# Reading a nanobody interface with a CueP family protein

The surface this nanobody covers combines β-strands with neighbouring loops near the target's C-terminus, and mixes acidic side chains, exposed backbone and nonpolar patches. The target is a CueP family metal-binding protein from Bacillaceae.

Target sequence: MLRKWIVLLTMSCMIGLIGCSNEETSLSDEEVKTMIHEYSTDQLEATSASVNANQLIVEKDNETMAYDLPEEEFFLSIAPFQNATHPCTYHSLTGCQSELTDTTFDVYIEDADGNIIVNKEMTSFNNGFIDIWLPRNEKFYVTISYQDKEAKAELSTFDDDPTCITTMQLL

Starting nanobody: QVQLVESGGGLVQPGGRLRLSCAASGFTFEFTQVQWYRQSPGTERELVAAIQADGDRTDYGDSVKGRFTISRDNAKTTVYLEMNSLKPEDTATYYCSANSGRYWYWGRGTQVTVSS

Predicted complex (target, then binder):
Amino acid sequence: MLRKWIVLLTMSCMIGLIGCSNEETSLSDEEVKTMIHEYSTDQLEATSASVNANQLIVEKDNETMAYDLPEEEFFLSIAPFQNATHPCTYHSLTGCQSELTDTTFDVYIEDADGNIIVNKEMTSFNNGFIDIWLPRNEKFYVTISYQDKEAKAELSTFDDDPTCITTMQLL
Amino acid sequence: QVQLVESGGGLVQPGGRLRLSCAASGFTFEFTQVQWYRQSPGTERELVAAIQADGDRTDYGDSVKGRFTISRDNAKTTVYLEMNSLKPEDTATYYCSANSGRYWYWGRGTQVTVSS
């Protein structure tokens, strides 16, 4: 009875399978957000670091690493501009640059039901971008103001949506 | 499906007037900035005028300030360019463009020719 019940081979196999395959190697949501911030502020170095809708992709030492983003939140990076902009689909934390660096904007975001999600001042990084985490799979109405100028956009946070916004011109 | 359709171009004498229209569809017009650009052969496209979603905030290229006026009618989802005191240098293809959400859209253009 004890010998059959203690089929230690089965327990060893289950322990081995569990230990080899799962979440013990995953970054937490807060760890990924911190890493994204550290790349954006030059506290971490890489050949490149970019964020698509679902993952942080890091190229370093000729290797590519992918880290899952939070399941419930979408990464949005916005560079408001006055004069010049460049095309951008997925935000490069290490490569994207825009003209309004270290600049404080008023940021106002409503969801489709009219709930206020963001209403605060935000200061761009030295790359000219502001970073925002929004609920996934929703539509949002964004207003950004600087001095007496304003820009508006309707943005969504679905799996195929770009993370980089360079279309918001202040007038 | 996004569409921007320009109209109102043509041949006009120096000192004349034209009104261009850009009919827009397929995006949320009241959250979208709209622009007019122009291009002459052998040149890059240049900004002529821009109008913010609110209809009040505008910008103009230096060569057209005081002569051109951009306006919008949100009920008709249409943007206008009133062109006054036209010069031969204003001869170009005029394009409507819109930065709606994440994307920049372009119309096919309408020709304006200012000639004696």
């Amino acid at each position: 009875m004890l010998r059959k019940w203690i089929v230690l081979l089965t327990m060893s196999c289950m322990i081995g399978l569990i230990g080899c395959s799962n979440e013990e190697t995953s970054l937490s949501d807060e760890e990924v957000k911190t890493m994204i911030h550290e790349y954006s502020t030059d506290q971490l170095e890489a050949t490149s670091a970019s964020v698509n809708a679902n993952q942080l992709i890091v190229e370093k030492d000729n290797e590519t690493m992918a880290y899952d983003l939070p399941e419930e939140e979408f990464f949005l990076s916005i560079a408001p501009f006055q004069n010049a902009t460049h095309p951008c689909t997925y935000h490069s934390l290490t490569g994207c640059q825009s003209e309004l660096t270290d600049t404080t904007f008023d940021v106002y975001i409503e969801d489709a039901d009219g709930n206020i999600i963001v209403n605060k001042e935000m200061t761009s990084f030295n790359n000219g971008f502001i970073d925002i985490w929004l609920p996934r799979n929703e539509k949002f109405y964004v207003t950004i103001s600087y001095q007496d100028k304003e820009a508006k956009a309707e943005l969504s946070t679905f799996d195929d949506d770009p993370t980089c916004i360079t279309t918001m011109q202040l007038l | 499906q996004v569409q921007l359709v320009e109209s109102g171009g043509g041949l006009v004498q120096p000192g004349g007037r034209l009104r261009l229209s850009c009919a827009a569809s397929g995006f949320t017009f009241e959250f979208t900035q709209v622009q007019w650009y122009r291009q002459s052969p052998g040149t890059e496209r240049e900004l002529v005028a821009a109008i913010q979603a609110d209809g009040d905030r505008t910008d103009y290229g230096d060569s057209v300030k005081g002569r051109f006026t951009i306006s919008r009618d949100n009920a008709k989802t249409t943007v206008y360019l009133e062109m006054n005191s036209l010069k031969p240098e204003d001869t170009a293809t005029y394009y409507c463009s819109a930065n709606s959400g994440r994307y920049w859209y372009w119309g096919r253009g309408t020709q304006v020719t200012v000639s004696s």

Numbering runs sequentially along each chain rather than following an antibody scheme. Every structure and outcome here is a computed prediction, untested by experiment. Each variant is built on the template, meaning the best design so far, and compared with it.

## 1. A53→G + R57→P

Against the template, A53→G + R57→P ranks far lower for predicted binding. Both positions lie in CDR2. A53 only grazes target K152, but R57 forms a salt bridge with target E150 and hydrogen-bonds to the backbone of D148 and L171. Proline can do neither, and glycine adds flexibility. No reliable pose emerges, so the loss cannot be divided between them.

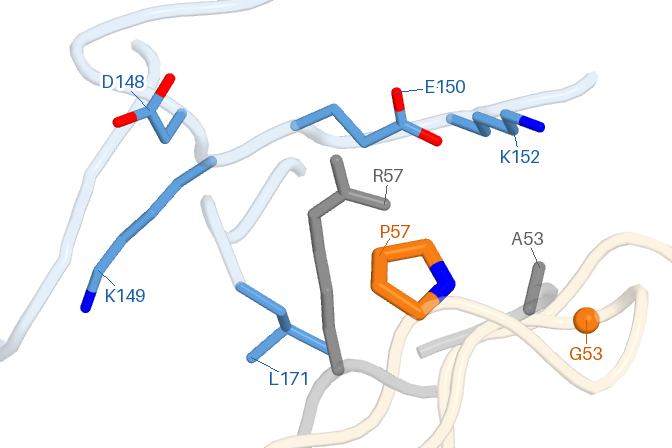
R57→P and A53→G near target D148, E150, K152 and L171, with old side chains gray, new ones orange and target residues blue. Only one of the repeated predictions is pictured each time, with dashes for its possible hydrogen bonds; the text goes by what most predictions agree on, which may be fewer bonds.

## 2. N99→S + Y103→F

The CDR3 pair N99→S + Y103→F is predicted to hurt binding badly. In the template, N99 hydrogen-bonds to the backbone of target T167, and Y103 rests against P162. Serine has a shorter reach and phenylalanine lacks the hydroxyl, but without a dependable pose the cause stays open.

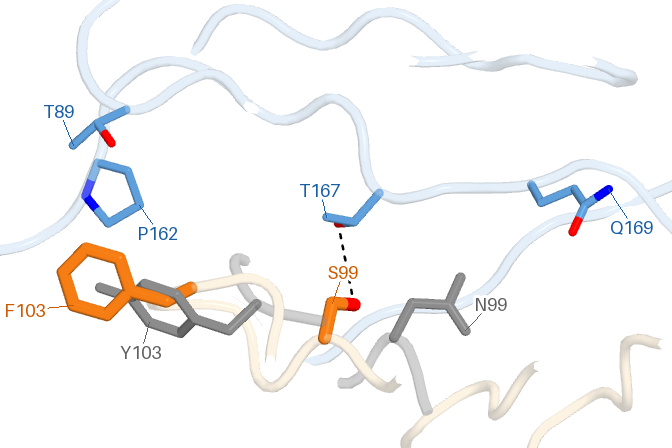
N99→S and Y103→F near target T89, P162 and T167.

## 3. Q33→H + R102→S

With Q33→H + R102→S, the modelled complex seems more loosely bound. In CDR1, H33 still reaches target Q169 and L171. In CDR3, serine keeps contact with target P162 but gives up arginine's salt bridge to D161 and its backbone hydrogen bonds. Binder T28 also loses its bond to target E154. New contacts elsewhere apparently fail to compensate.

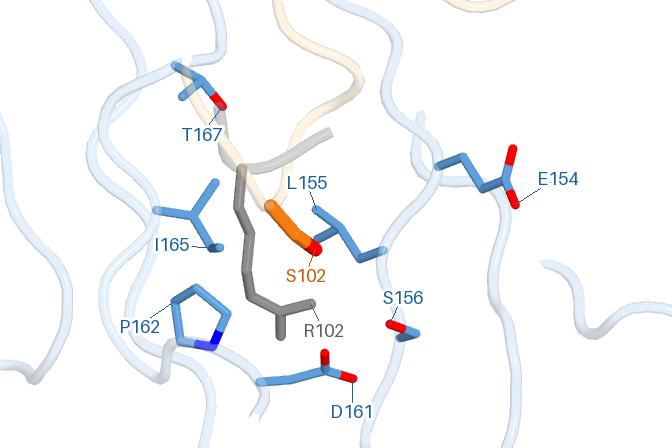
R102→S near target S156, D161, P162 and I165.

## 4. F31→W

F31→W ranks higher than the template for predicted binding. Both rings at this CDR1 position lie against target Y141, K152 and A153. The partners are unchanged, so the larger indole plausibly covers the same patch more fully, including the nonpolar stem of the lysine. W31 joins the template.

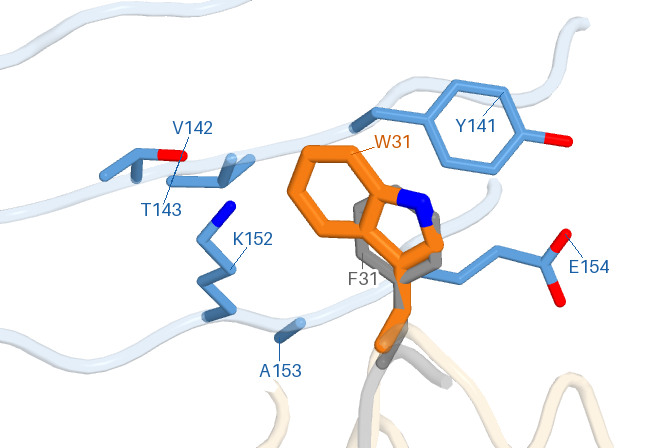
F31→W near target Y141, K152 and A153.

## 5. T32→S + Y103→R

Prediction suggests that T32→S + Y103→R greatly weakens binding. Neither residue at CDR1 position 32 touches the target consistently. R103 loses tyrosine's contact with target P162, while neighbouring R102 loses its hold on I165 and the backbone of S156 and P162. CDR3 seems to shift, though either change could be responsible.

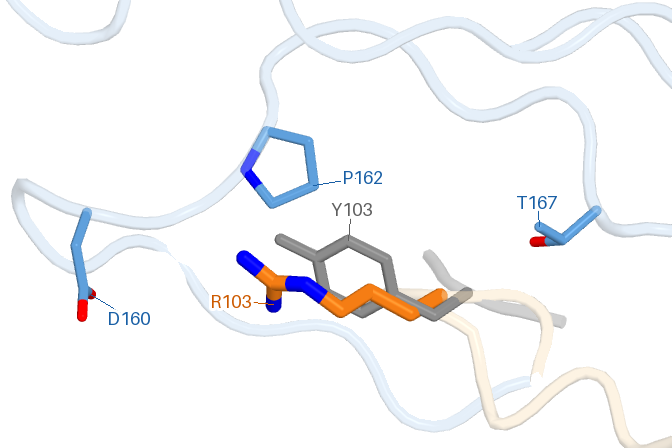
Y103→R near target D160, P162 and T167.

## 6. Q52→D + N99→G + S100→Y

With Q52→D + N99→G + S100→Y, the complex is expected to be much looser. D52 drops glutamine's hydrogen bonds to the backbone of target E150 and Q169, and G99 drops the bond to T167. Y100 gains one to target E154, and binder D54 pairs with target K152. Gaining some contacts does not ensure a better interface, and no single change is isolated here.

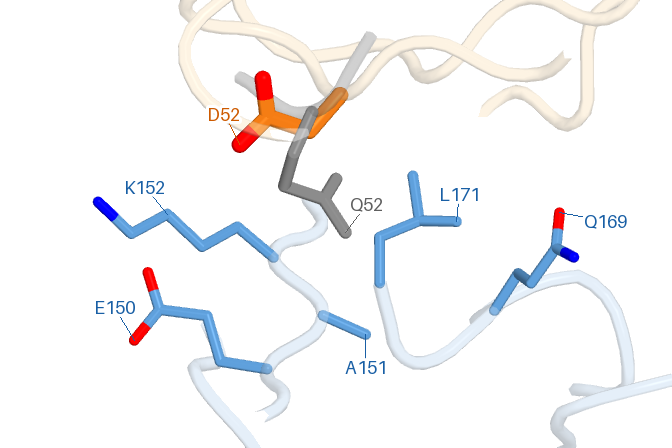
Q52→D near target E150, Q169 and L171.

## 7. A50→Y + R57→Q + R102→Y

Compared with the template, A50→Y + R57→Q + R102→Y falls far behind in predicted binding. A bulky ring replaces CDR2's A50, which only brushes target L171. Two arginines also disappear from a largely acidic surface, taking the salt bridge to target E150 with them. Crowding and lost charge are both plausible, but the binder cannot be placed with confidence.

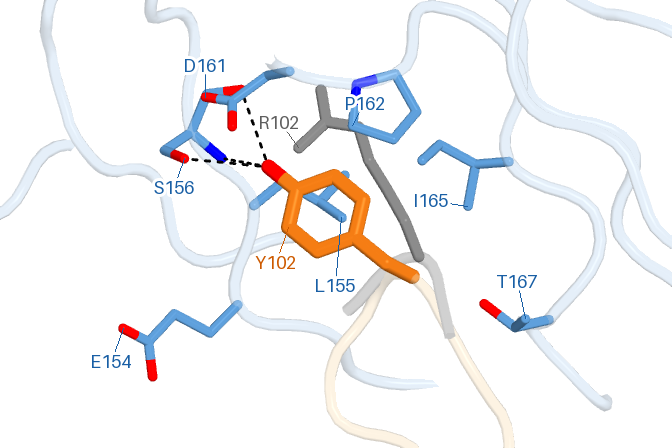
R102→Y near target S156, D161, P162 and I165.

## 8. N99→G + R102→G

N99→G + R102→G seems to help binding in the prediction. G99 gives up the hydrogen bond to target T167, and G102 trades arginine's bonds for light contact with target C88, L155, P162, C164, I165 and T167. Meanwhile binder Q33 gains contact with target M168 and Q169, and Q52 with A151. Removing side chains may let CDR3 settle closer, although N99→G also appeared in variant 6 and neither glycine is tested alone. Both enter the template.

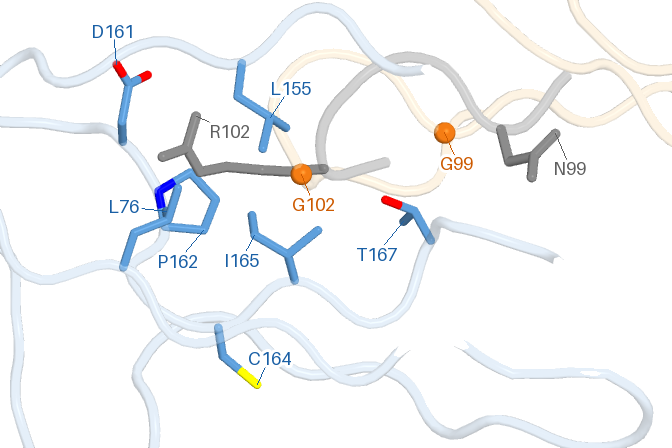
R102→G and N99→G near target L155, P162, C164, I165 and T167.

## 9. Q52→L + G99→H

With Q52→L + G99→H, the computed complex appears far less tightly bound. Q52 now hydrogen-bonds to the backbone of target E150 and K152, which a leucine side chain cannot do. Histidine puts a ring where glycine just skims target T167. The model finds no trustworthy pose to distinguish these effects.

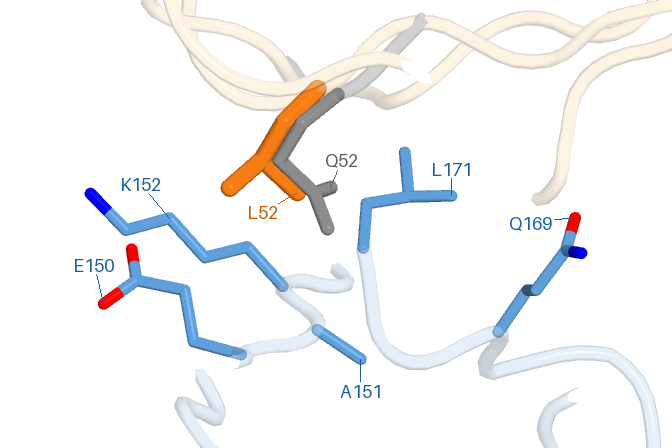
Q52→L near target E150, A151 and K152.

## 10. Q33→N + I51→F + Q52→R

Q33→N + I51→F + Q52→R ranks far below the template for predicted binding. Asparagine shortens the side chain that reaches target M168 and Q169. Phenylalanine enlarges a CDR2 residue that hardly meets target L171, and arginine adds length and charge beside target E150 and K152. With no convincing pose, the contacts offer no explanation.

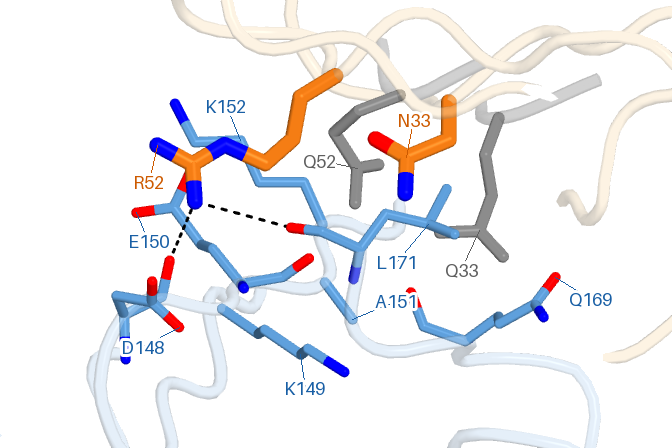
Q52→R and Q33→N near target E150, K152 and Q169.

## 11. R57→V + G99→R

R57→V + G99→R is expected to harm binding severely. Valine still touches target L171 but loses the salt bridge to E150 and the bonds to the backbone of D148 and L171. R99 contacts target T167 and hydrogen-bonds to Q169, yet binder Q33 loses its packing against M168 and Q169. Lost anchoring and added bulk may both contribute.

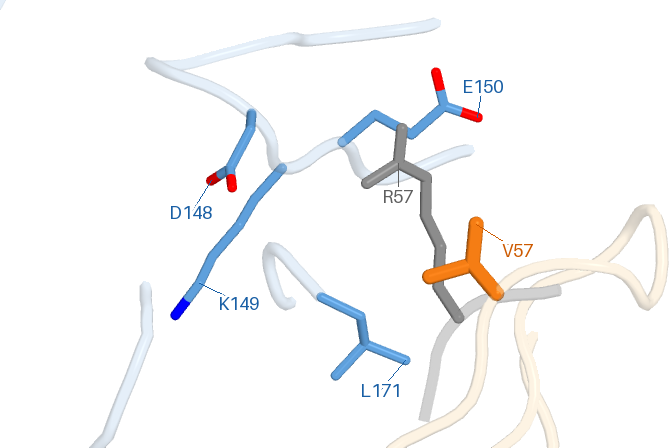
R57→V near target D148, E150 and L171.

## 12. Q33→T + Y103→N + W104→H

With Q33→T + Y103→N + W104→H, the complex is predicted to loosen. T33 scarcely reaches target Q169. N103 keeps target P162 but loses T89 and the bond to the D160 backbone. In CDR3, H104 keeps target T167 and exchanges F81 and T85 for P87 and a hydrogen bond to T166. All three side chains shrink, so reduced coverage is a reasonable inference.

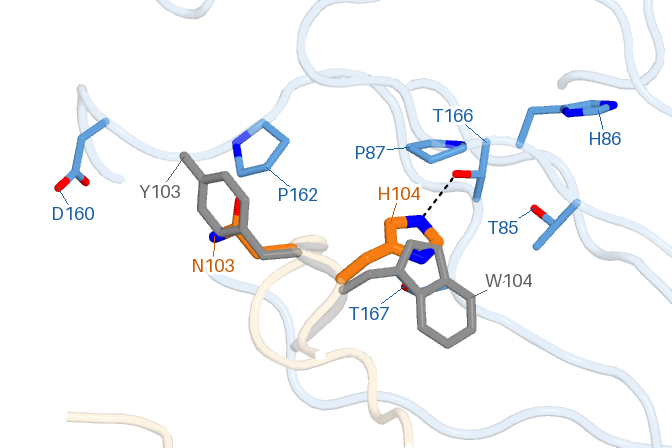
W104→H and Y103→N near target T85, P87, P162, T166 and T167.

## 13. Q52→D

Set against the template, Q52→D ranks about equally for predicted binding. Aspartate loses the backbone hydrogen bonds to target E150 and K152 and the contact with A151, and it sits near the like charge of E150. The contacts do not explain why this costs so little, but glutamine's bonds appear dispensable here. The template keeps Q52.

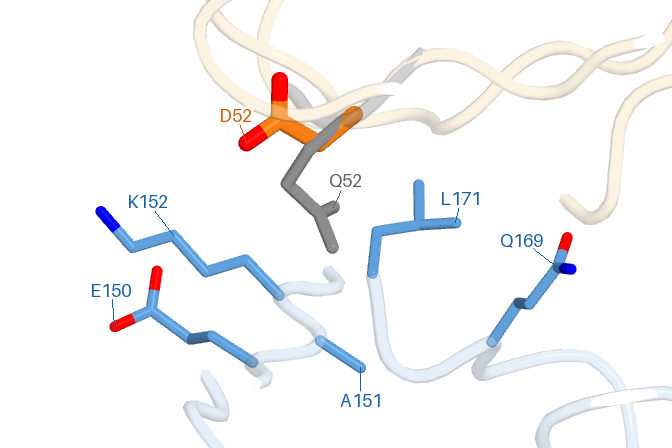
Q52→D near target E150, A151 and K152.

## 14. Q33→L + Q52→D + Y103→R

The combination Q33→L + Q52→D + Y103→R is predicted to strengthen binding. L33 lies against target Q169 without glutamine's hydrogen bond. D52 again neighbours target E150, whose salt bridge to binder R57 disappears. R103 loses target T89 but, like tyrosine, touches P162 and hydrogen-bonds to the D160 backbone.

Since Q52→D alone is neutral, the gain may come from leucine's nonpolar packing, arginine's charge near an acidic loop, or the combination. Y103→R fares differently in variant 5, where it accompanies S32 and sits beside R102, so context may matter. All three changes enter the template.

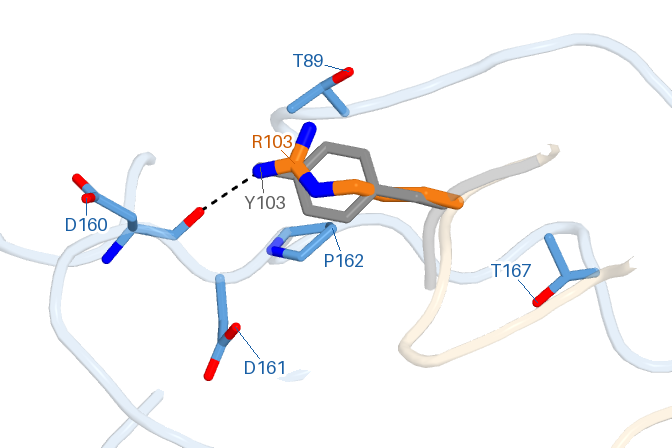
Y103→R near target T89, D160, D161 and P162.

## 15. W104→P

With W104→P, the modelled complex seems less tightly held. Tryptophan spans target F81 and T167, whereas proline reaches only T167. This change stands alone, so it supports a role for the large aromatic, although proline may also distort the backbone. Histidine at this position likewise loses F81.

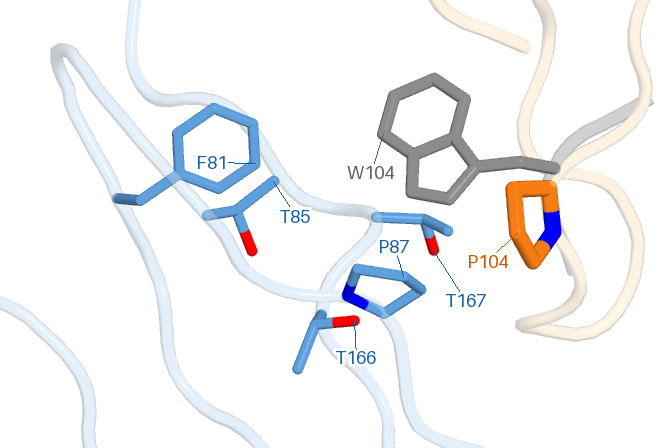
W104→P near target F81 and T167.

## 16. T28→P + G99→R

T28→P + G99→R ranks far lower than the template for computed binding. In CDR1, P28 still touches target E154 but cannot offer threonine's hydrogen bond. R99 presses against target T167, while binder W104 loses target F81 and L33 moves from Q169 to L171. As in variant 11, bulk at position 99 may displace neighbouring contacts, though it is not separated from the proline's effect.

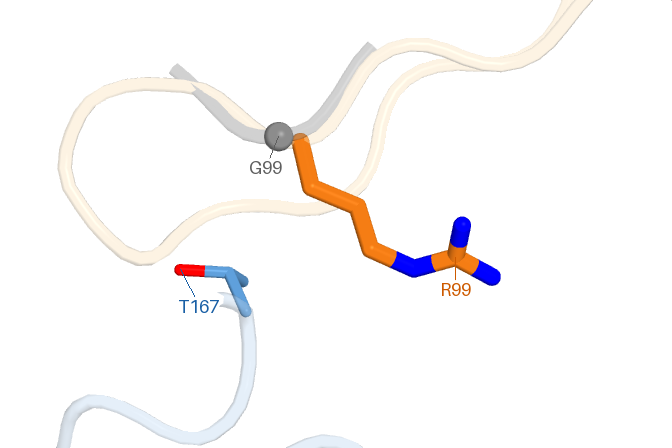
G99→R near target T167.

## The best design

The best design is variant 14, which carries F31→W + Q33→L + Q52→D + N99→G + R102→G + Y103→R. Its predicted binding ranks far above that of the start, and its interface is modelled with confidence.

Final nanobody: QVQLVESGGGLVQPGGRLRLSCAASGFTFEWTLVQWYRQSPGTERELVAAIDADGDRTDYGDSVKGRFTISRDNAKTTVYLEMNSLKPEDTATYYCSAGSGGRWYWGRGTQVTVSS

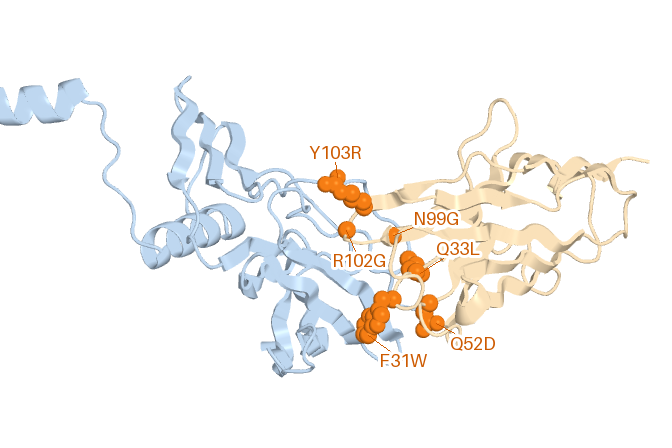
The final complex, with the target pale blue, the binder pale orange and side chains that differ from the start as orange spheres.

## What this target wants

The predictions favor large aromatics at two binder positions: W31 over target Y141, K152, A153 and E154, and W104 against F81 and T167. These preferences are the best supported, since each rests on a single change.

They also favor keeping R57, which reaches the backbone of target D148 and L171. Every variant replacing it has much weaker predicted binding, though always alongside other changes. In the final model, binder T28 and Q35 hydrogen-bond to target E154 and Q169, and D54 forms a salt bridge with K152.

In CDR3, the favored arrangement is glycine at both 99 and 102, with R103 beside target D160 and P162. Leucine at 33 suits target Q169 in that combination, and position 52 tolerates glutamine or aspartate.

The predictions argue against shrinking W104 or putting bulky side chains at 99, and less directly against proline at 28 or 57. They do not simply reward more hydrogen bonds, since both multi-residue improvements give some up.